The starting design is a 94-residue helical minibinder against a DUF4440 domain-containing protein from Actinomycetes, and it sits on the target through its second and fourth helices.

Target sequence: MLACDESFFGALLAADHDALGSILTHDFLIVDVMSGQVTGRDDLLAAVRSGELLFSEVAQYAGERSVRCRDRAAVVIGRTRMTMRFQGREATASSRYTHVYTRDGGRWRLMSAQRTPIAP

Starting binder: SELEEQLAIAAADPDLRPAYDQVRSFAEGLKETINSALRRHGIDERVRSYEEVPAFPASLLPDSEPARLSRIGHQFGFGIARANLRRAVARRRQ

The predicted pose of the binder on its target:
């Protein structure tokens, strides 16, 4: 399960939209940190595929990660520092995140994500 | 708005300039992306200032609009920039 969470961040860093698509559920949603805007799986994948959403840095903090598992569901709360690049612009944020995974066919897939900004 | 207030504080403080510049850069890019799409589709509505961006109704643009993906990327960057500005202003006030 933690390996799937690490693979998600790795796929973002590598801009590997195929790997990312294999991790996300078909009904995946992510909530934007400030606007509350909701972005679906296909839109997120398309933005990565097109190069409109790129990450130049993804730092994970394994010692600050907690996991709660119940049968076919898991909740991961962790911390990251991420730098995104968009059309020549960069922004770096430290965040506390919640990831909700579901298990289907022996595989963990990410169903929902949300981030709260935190101090570095 | 809180954003307008924080930008005004940051504009007057050289130590906050990097946070100010980052928000303005993403906000102006997002405004231009929206207005270009509106013009392309013959819609006579415009975002007049970047403060209007958070309230802009996405339903005015079709789901197939190519600039929609650019707007998604700008939204993520704009959110990060706003969070950094809020934190920088808060630290300045202590």
């Amino acid at each position: 399960m933690l390996a799937c969470d690490e693979s998600f961040f790795g796929a973002l860093l590598a801009a590997d939209h195929d790997a990312l698509g294999s991790i996300l559920t078909h009904d995946f949603l992510i909530v934007d940190v400030m606007s509350g805007q909701v972005t679906g799986r296909d839109d997120l994948l398309a933005a990565v595929r097109s190069g409109e959403l790129l990450f130049s840095e993804v730092a994970q903090y394994a010692g600050e990660r907690s996991v709660r598992c119940r049968d076919r569901a898991a909740v991961v709360i962790g911390r990251t520092r991420m730098t995104m690049r968009f059309q020549g612009r960069e922004a770096t944020a430290s965040s506390r995140y919640t990831h909700v995974y579901t298990r289907d066919g022996g595989r963990w897939r990410l169903m929902s994500a949300q981030r709260t900004p935190i101090a570095p | 708005s809180e954003l307008e207030e924080q930008l005004a504080i940051a504009a007057a403080d050289p130590d906050l300039r990097p946070a100010y510049d980052q928000v303005r850069s993403f906000a102006e890019g997002l405004k231009e992306t929206i207005n270009s799409a509106l013009r392309r589709h013959g819609i006579d509505e415009r975002v007049r200032s970047y403060e209007e961006v958070p309230a802009f109704p996405a339903s005015l643009l079709p789901d197939s609009e190519p600039a929609r993906l650019s707007r998604i990327g700008h939204q993520f960057g704009f959110g990060i920039a706003r969070a950094n500005l809020r934190r920088a202003v808060a630290r300045r006030r202590q």

Binder helix 2 lies against the target's strand residues R89 to A91. Helix 4 runs from the target helix carrying D43, across the target's L53, M84 and F86, to its M34 and P117 to A119. All structures and outcomes here are computer predictions, with no experimental check. Each trial mutates the template, meaning the best binder so far, and is judged against it.

The first trial is S25A. The serine hydrogen bonds to target R89, including through its backbone. The mutation is expected to make little difference. Alanine rests against R89 without those bonds, so they seem dispensable, and the template stays.

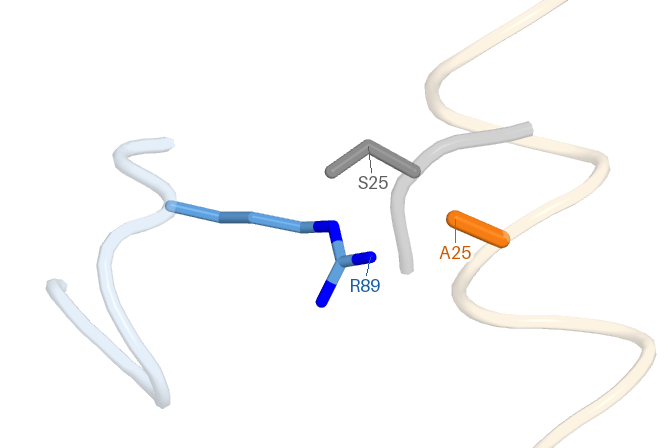
S25A beside target R89, with the old side chain gray, the new one orange and target residues blue. Only one of the repeated predictions is pictured each time, with dashes for its possible hydrogen bonds; a bond that most other predictions lack is treated as absent in the text.

Next, R82K replaces an arginine that leans on target M34. The expected effect is about neutral. Lysine makes no lasting contact, suggesting that this packing contributes little, and the template keeps its arginine.

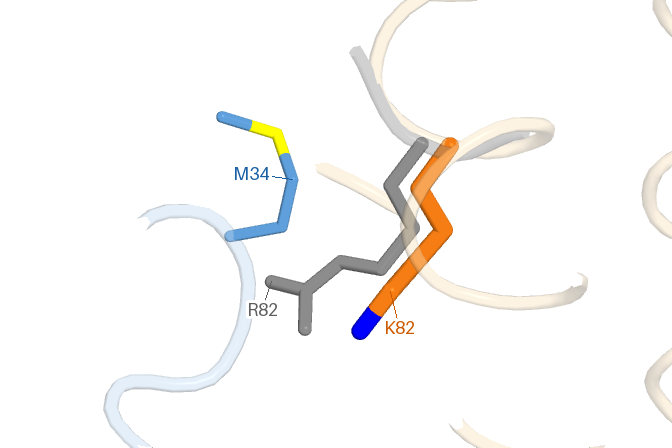
R82K with target M34.

G79I and R87N come together. The glycine grazes target D32, V33 and M34, while the arginine lies against target A119. This pair is expected to hurt, and the binder no longer has a reliable placement. Isoleucine may crowd a close approach, or asparagine may offer too little surface, but the trial cannot separate them.

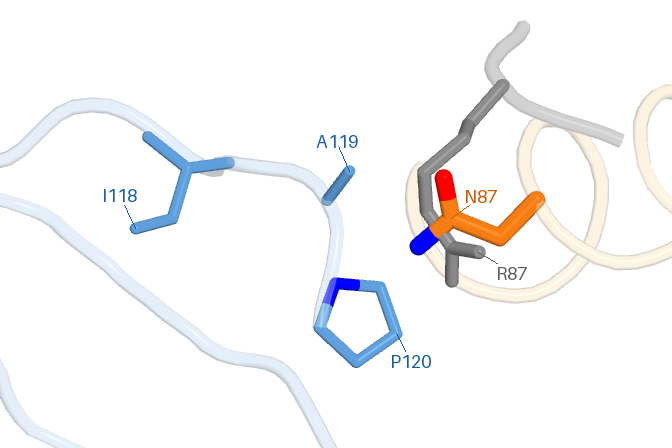
R87N near target I118, A119 and P120.

R68L swaps out an arginine that forms a salt bridge with target D43. No real change is expected, and the mutation is left behind. Leucine has no stable partner, while binder S70 gains a hydrogen bond to target E52 and binder F26 leaves target E90. The salt bridge appears optional, as exposed ones often are.

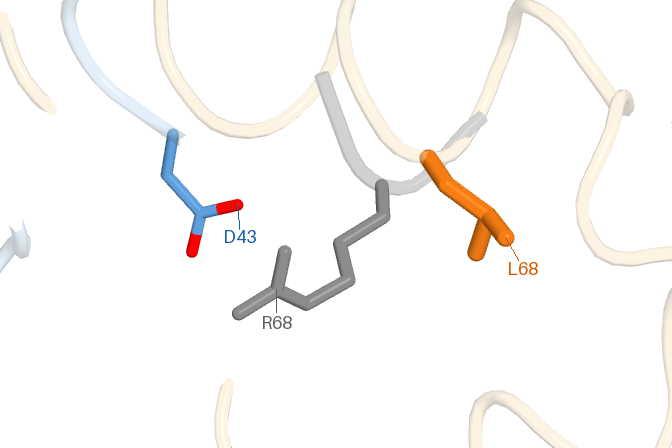
R68L with target D43.

I72Y changes an isoleucine that also sits against target D43. Tyrosine is expected to hurt. No dependable binding arrangement emerges, plausibly because the large ring lacks room against the target's helix.

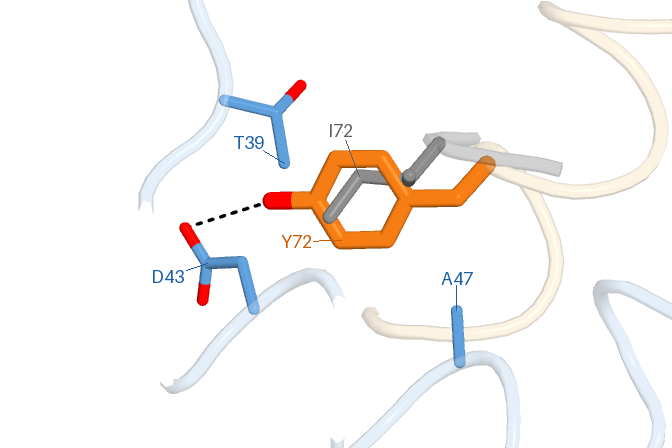
I72Y among target T39, D43 and A47.

F26Y is paired with A83G. The phenylalanine covers target R89, E90 and A91, and the alanine meets target M34 and P117. Together they are expected to hurt, leaving the docking uncertain. The added hydroxyl may fit poorly, and glycine both removes a packing methyl and tends to destabilize helices. Either could be responsible.

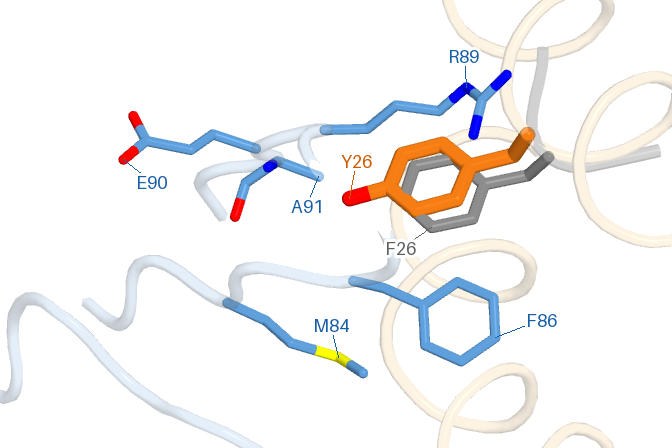
F26Y with target M84, F86, R89, E90 and A91.

F76L alters the ring that rests on target L53 and M84. This is expected to hurt as well, and where the binder sits becomes unclear. In this template, the smaller leucine may fill the hydrophobic patch too poorly to hold it in place.

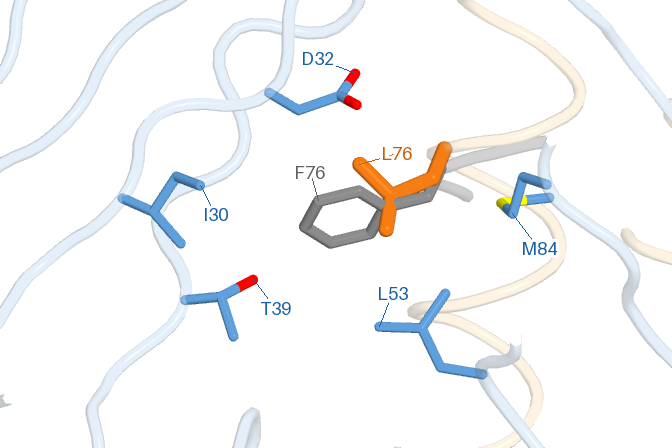
F76L among target I30, D32, T39, L53 and M84.

R87F replaces the arginine lying on target A119. It is expected to help greatly and becomes the new template. Phenylalanine spreads across target P117, I118 and A119, and a flat ring probably covers this nonpolar stretch better than a flexible, charged chain. Contacts elsewhere along helix 4 also differ in the new model.

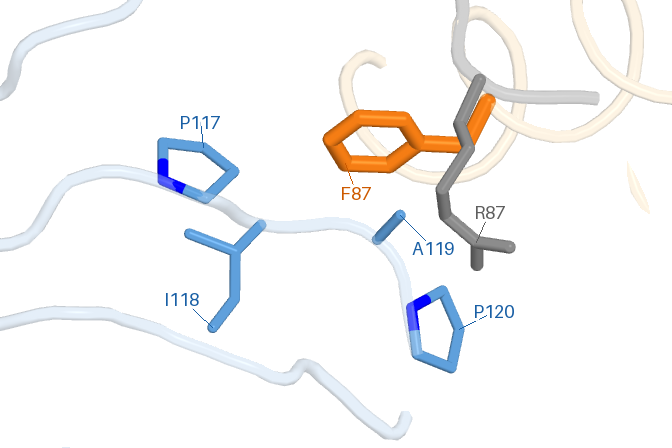
R87F against target P117, I118, A119 and P120.

On that template come L69W and R71K. The leucine now touches target A47, E52 and F86, and the arginine forms a salt bridge with target D43. The combination is expected to hurt. Tryptophan spreads over target D43, A46, A47, S50 and E52 but leaves F86, while lysine only brushes target Q37. Either the displaced packing or the lost salt bridge could explain the cost.

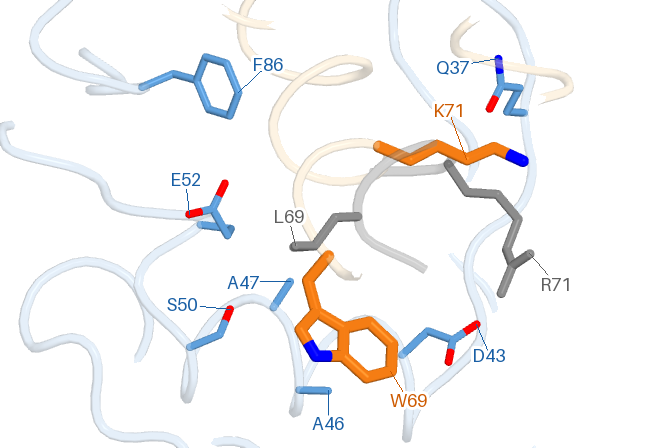
L69W and R71K with target Q37, D43, A46, A47, S50, E52 and F86.

The next trial combines I72L with F76L. Here the isoleucine contacts target D43, L44, A47 and F86, and the phenylalanine contacts target I30, L53, F55 and R115. The pair is expected to leave things about level and is not adopted. L72 touches only target T39, and L76 only target M84, so the contacts do not explain this tolerance. Perhaps binder F87 or the second leucine compensates for F76L, whose effect seems to depend on context.

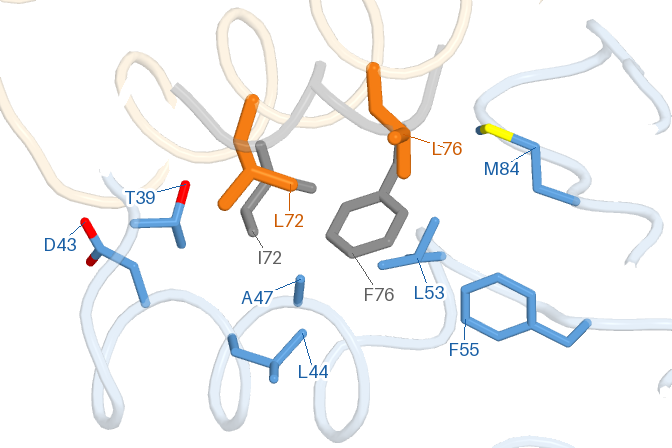
I72L and F76L with target T39, D43, L44, A47, L53, F55 and M84.

L69M changes just the leucine on target A47, E52 and F86. Methionine is expected to hurt. It keeps all three partners, so its contacts offer no clear explanation, though leucine's more compact, less flexible shape may suit the spot.

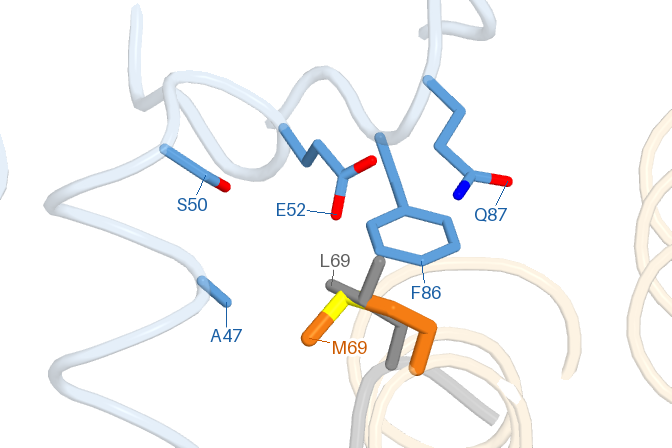
L69M with target A47, S50, E52, F86 and Q87.

E65D arrives with F87K. The glutamate skims target S50, and the phenylalanine covers target P117 to A119. These mutations are expected to hurt badly. Aspartate has no persistent contact, and lysine trades the ring's packing for a hydrogen bond to the backbone of target I118. Given the earlier R87F result, losing the ring is the likelier cause, although it is not isolated here.

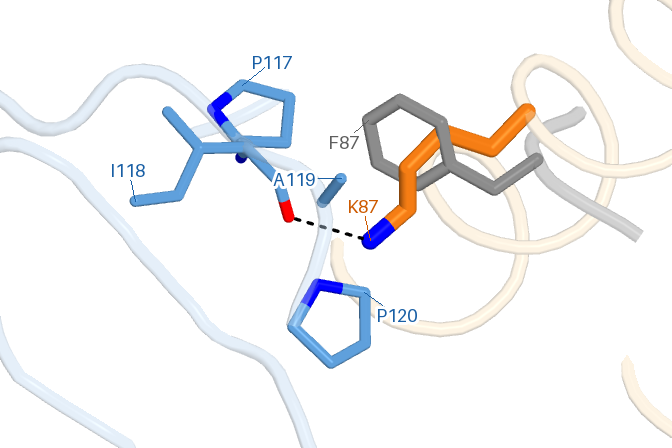
F87K beside target P117, I118, A119 and P120.

F26L replaces the helix 2 ring, which in this template spans target M84, R89, E90 and A91. The change is expected to hurt. Leucine contacts only target F86, suggesting that it cannot cover the strand surface as phenylalanine does.

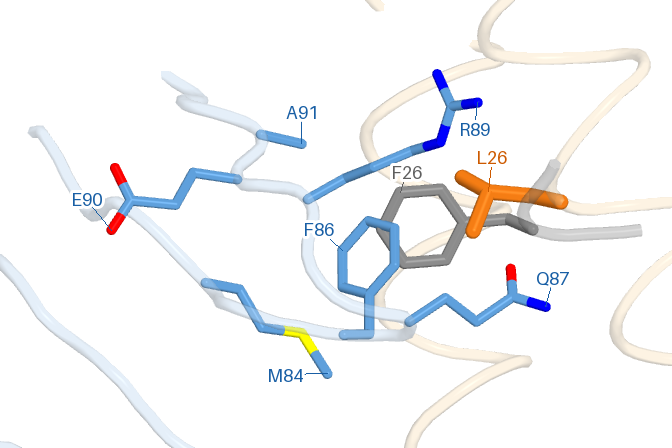
F26L with target M84, F86, Q87, R89, E90 and A91.

A55R and I72V are tested together. The alanine, in helix 3, has no regular target contact, while the isoleucine sits on target D43, L44, A47 and F86. The pair is expected to help, and both mutations enter the template. R55 also stays clear of the target, and valine keeps all those partners except L44. Binder F56 gains a backbone hydrogen bond to target Q37, binder Q75 bonds to the backbone of target D32, and binder R71 settles against target D43. A smaller residue may let helix 4 seat better, but an indirect effect of the arginine is also possible.

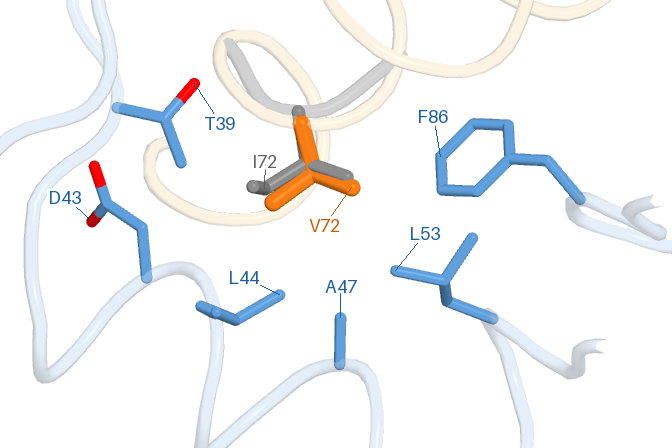
I72V among target T39, D43, L44, A47, L53 and F86.

G29W adds bulk where glycine only just reaches target Q87 and R89. It is expected to hurt. Tryptophan contacts target F86, Q87 and R89, but binder S25 loses its backbone bond to R89 and binder F26 leaves target E90 and A91. The new ring seems to displace useful neighboring contacts.

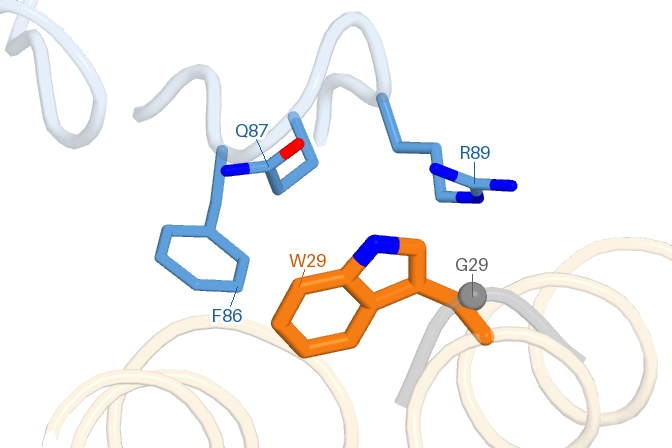
G29W with target F86, Q87 and R89.

V72I is combined with F87L. The valine contacts target D43, A47 and F86, and the phenylalanine still spans target P117 to A119. The pair is expected to hurt severely. The binder shifts, isoleucine loses target F86, and leucine reaches only target I118. Since I72 worked well alongside F87 earlier, the missing ring probably matters more, and hydrophobicity alone may not suffice there.

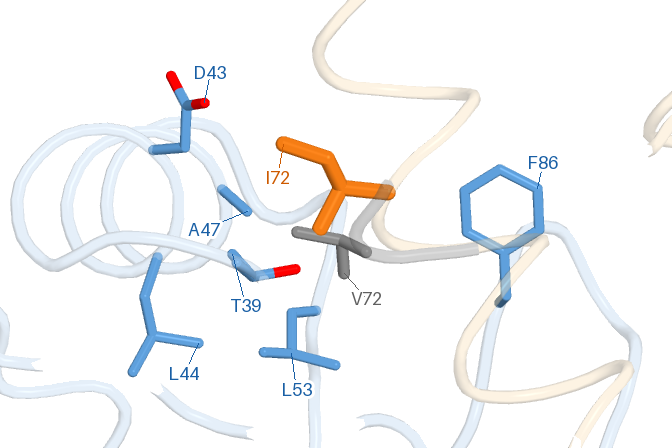
V72I among target T39, D43, L44, A47, L53 and F86.

I80L and A83S change an isoleucine on target M84, A91 and A93 and an alanine on target M34 and P117. They are expected to hurt. Leucine loses A91, serine keeps both partners, and the bonds to target Q37 and the D32 backbone disappear. Altered branching or a hydroxyl between nonpolar residues could be to blame.

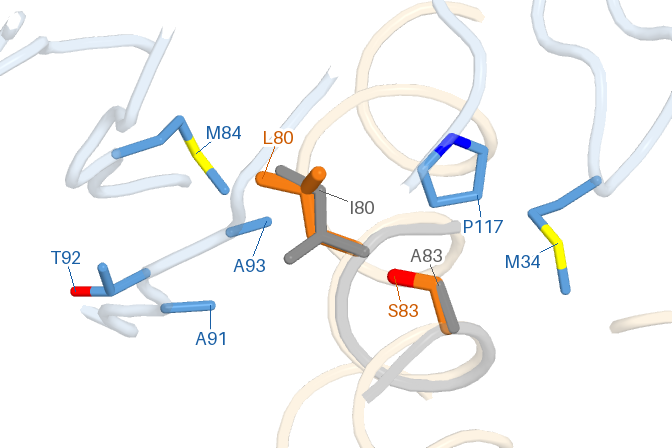
I80L and A83S with target M34, M84, A91, T92, A93 and P117.

F56Y comes with G73S. The phenylalanine, in a loop, bonds through its backbone to target Q37, and the glycine scarcely meets target F86. This pair is expected to hurt too. Tyrosine holds no consistent contact, serine presses on F86, and binder Q75 loses its bond to target D32. Serine may prop the helix away, or tyrosine may move the loop.

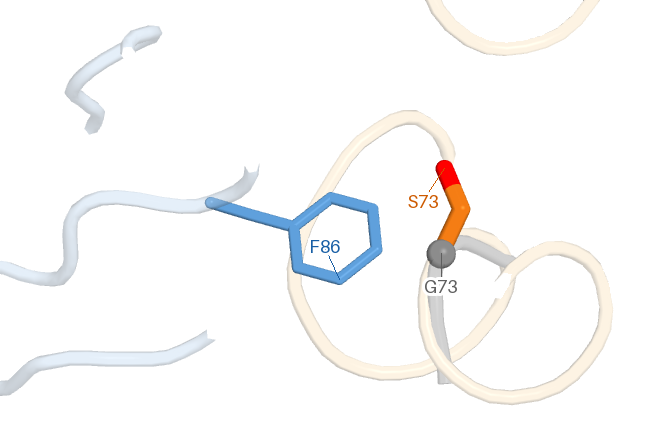
G73S beside target F86.

The best design overall carries A55R, I72V and R87F. It is predicted to be far better than the start, with a confidently modelled interface.

Final binder: SELEEQLAIAAADPDLRPAYDQVRSFAEGLKETINSALRRHGIDERVRSYEEVPRFPASLLPDSEPARLSRVGHQFGFGIARANLRFAVARRRQ

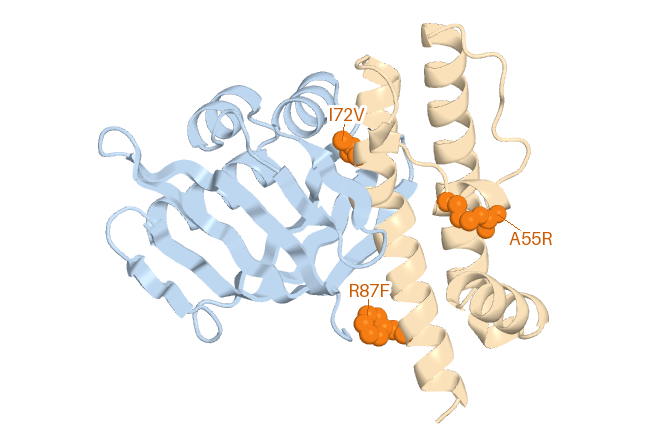
The final complex, with the target pale blue, the binder pale orange and side chains that differ from the start as orange spheres.

For this target, the predictions favor well-fitted nonpolar packing, above all phenylalanine at binder position 87 over target P117 to A119. They also favor phenylalanine at binder 26 on target R89 to A91, leucine at binder 69 by target A47 and F86, and a compact aliphatic residue at binder 72, where valine accompanies R55 in the best design. Phenylalanine is the safer choice at binder 76, on the patch around target L53, although leucine is tolerated in one combination. Binder I80 and A83 are worth retaining, on evidence from paired mutations only.

Among polar contacts, the best model includes binder R71 with target D43 and bonds to target Q37 and D32, none tested in isolation. The side chains at binder 25, 68 and 82 look more negotiable. The predictions argue against large rings at binder 29 or 72 and against giving up the ring at 87, and they suggest caution about enlarging the binder's glycines at 73 and 79.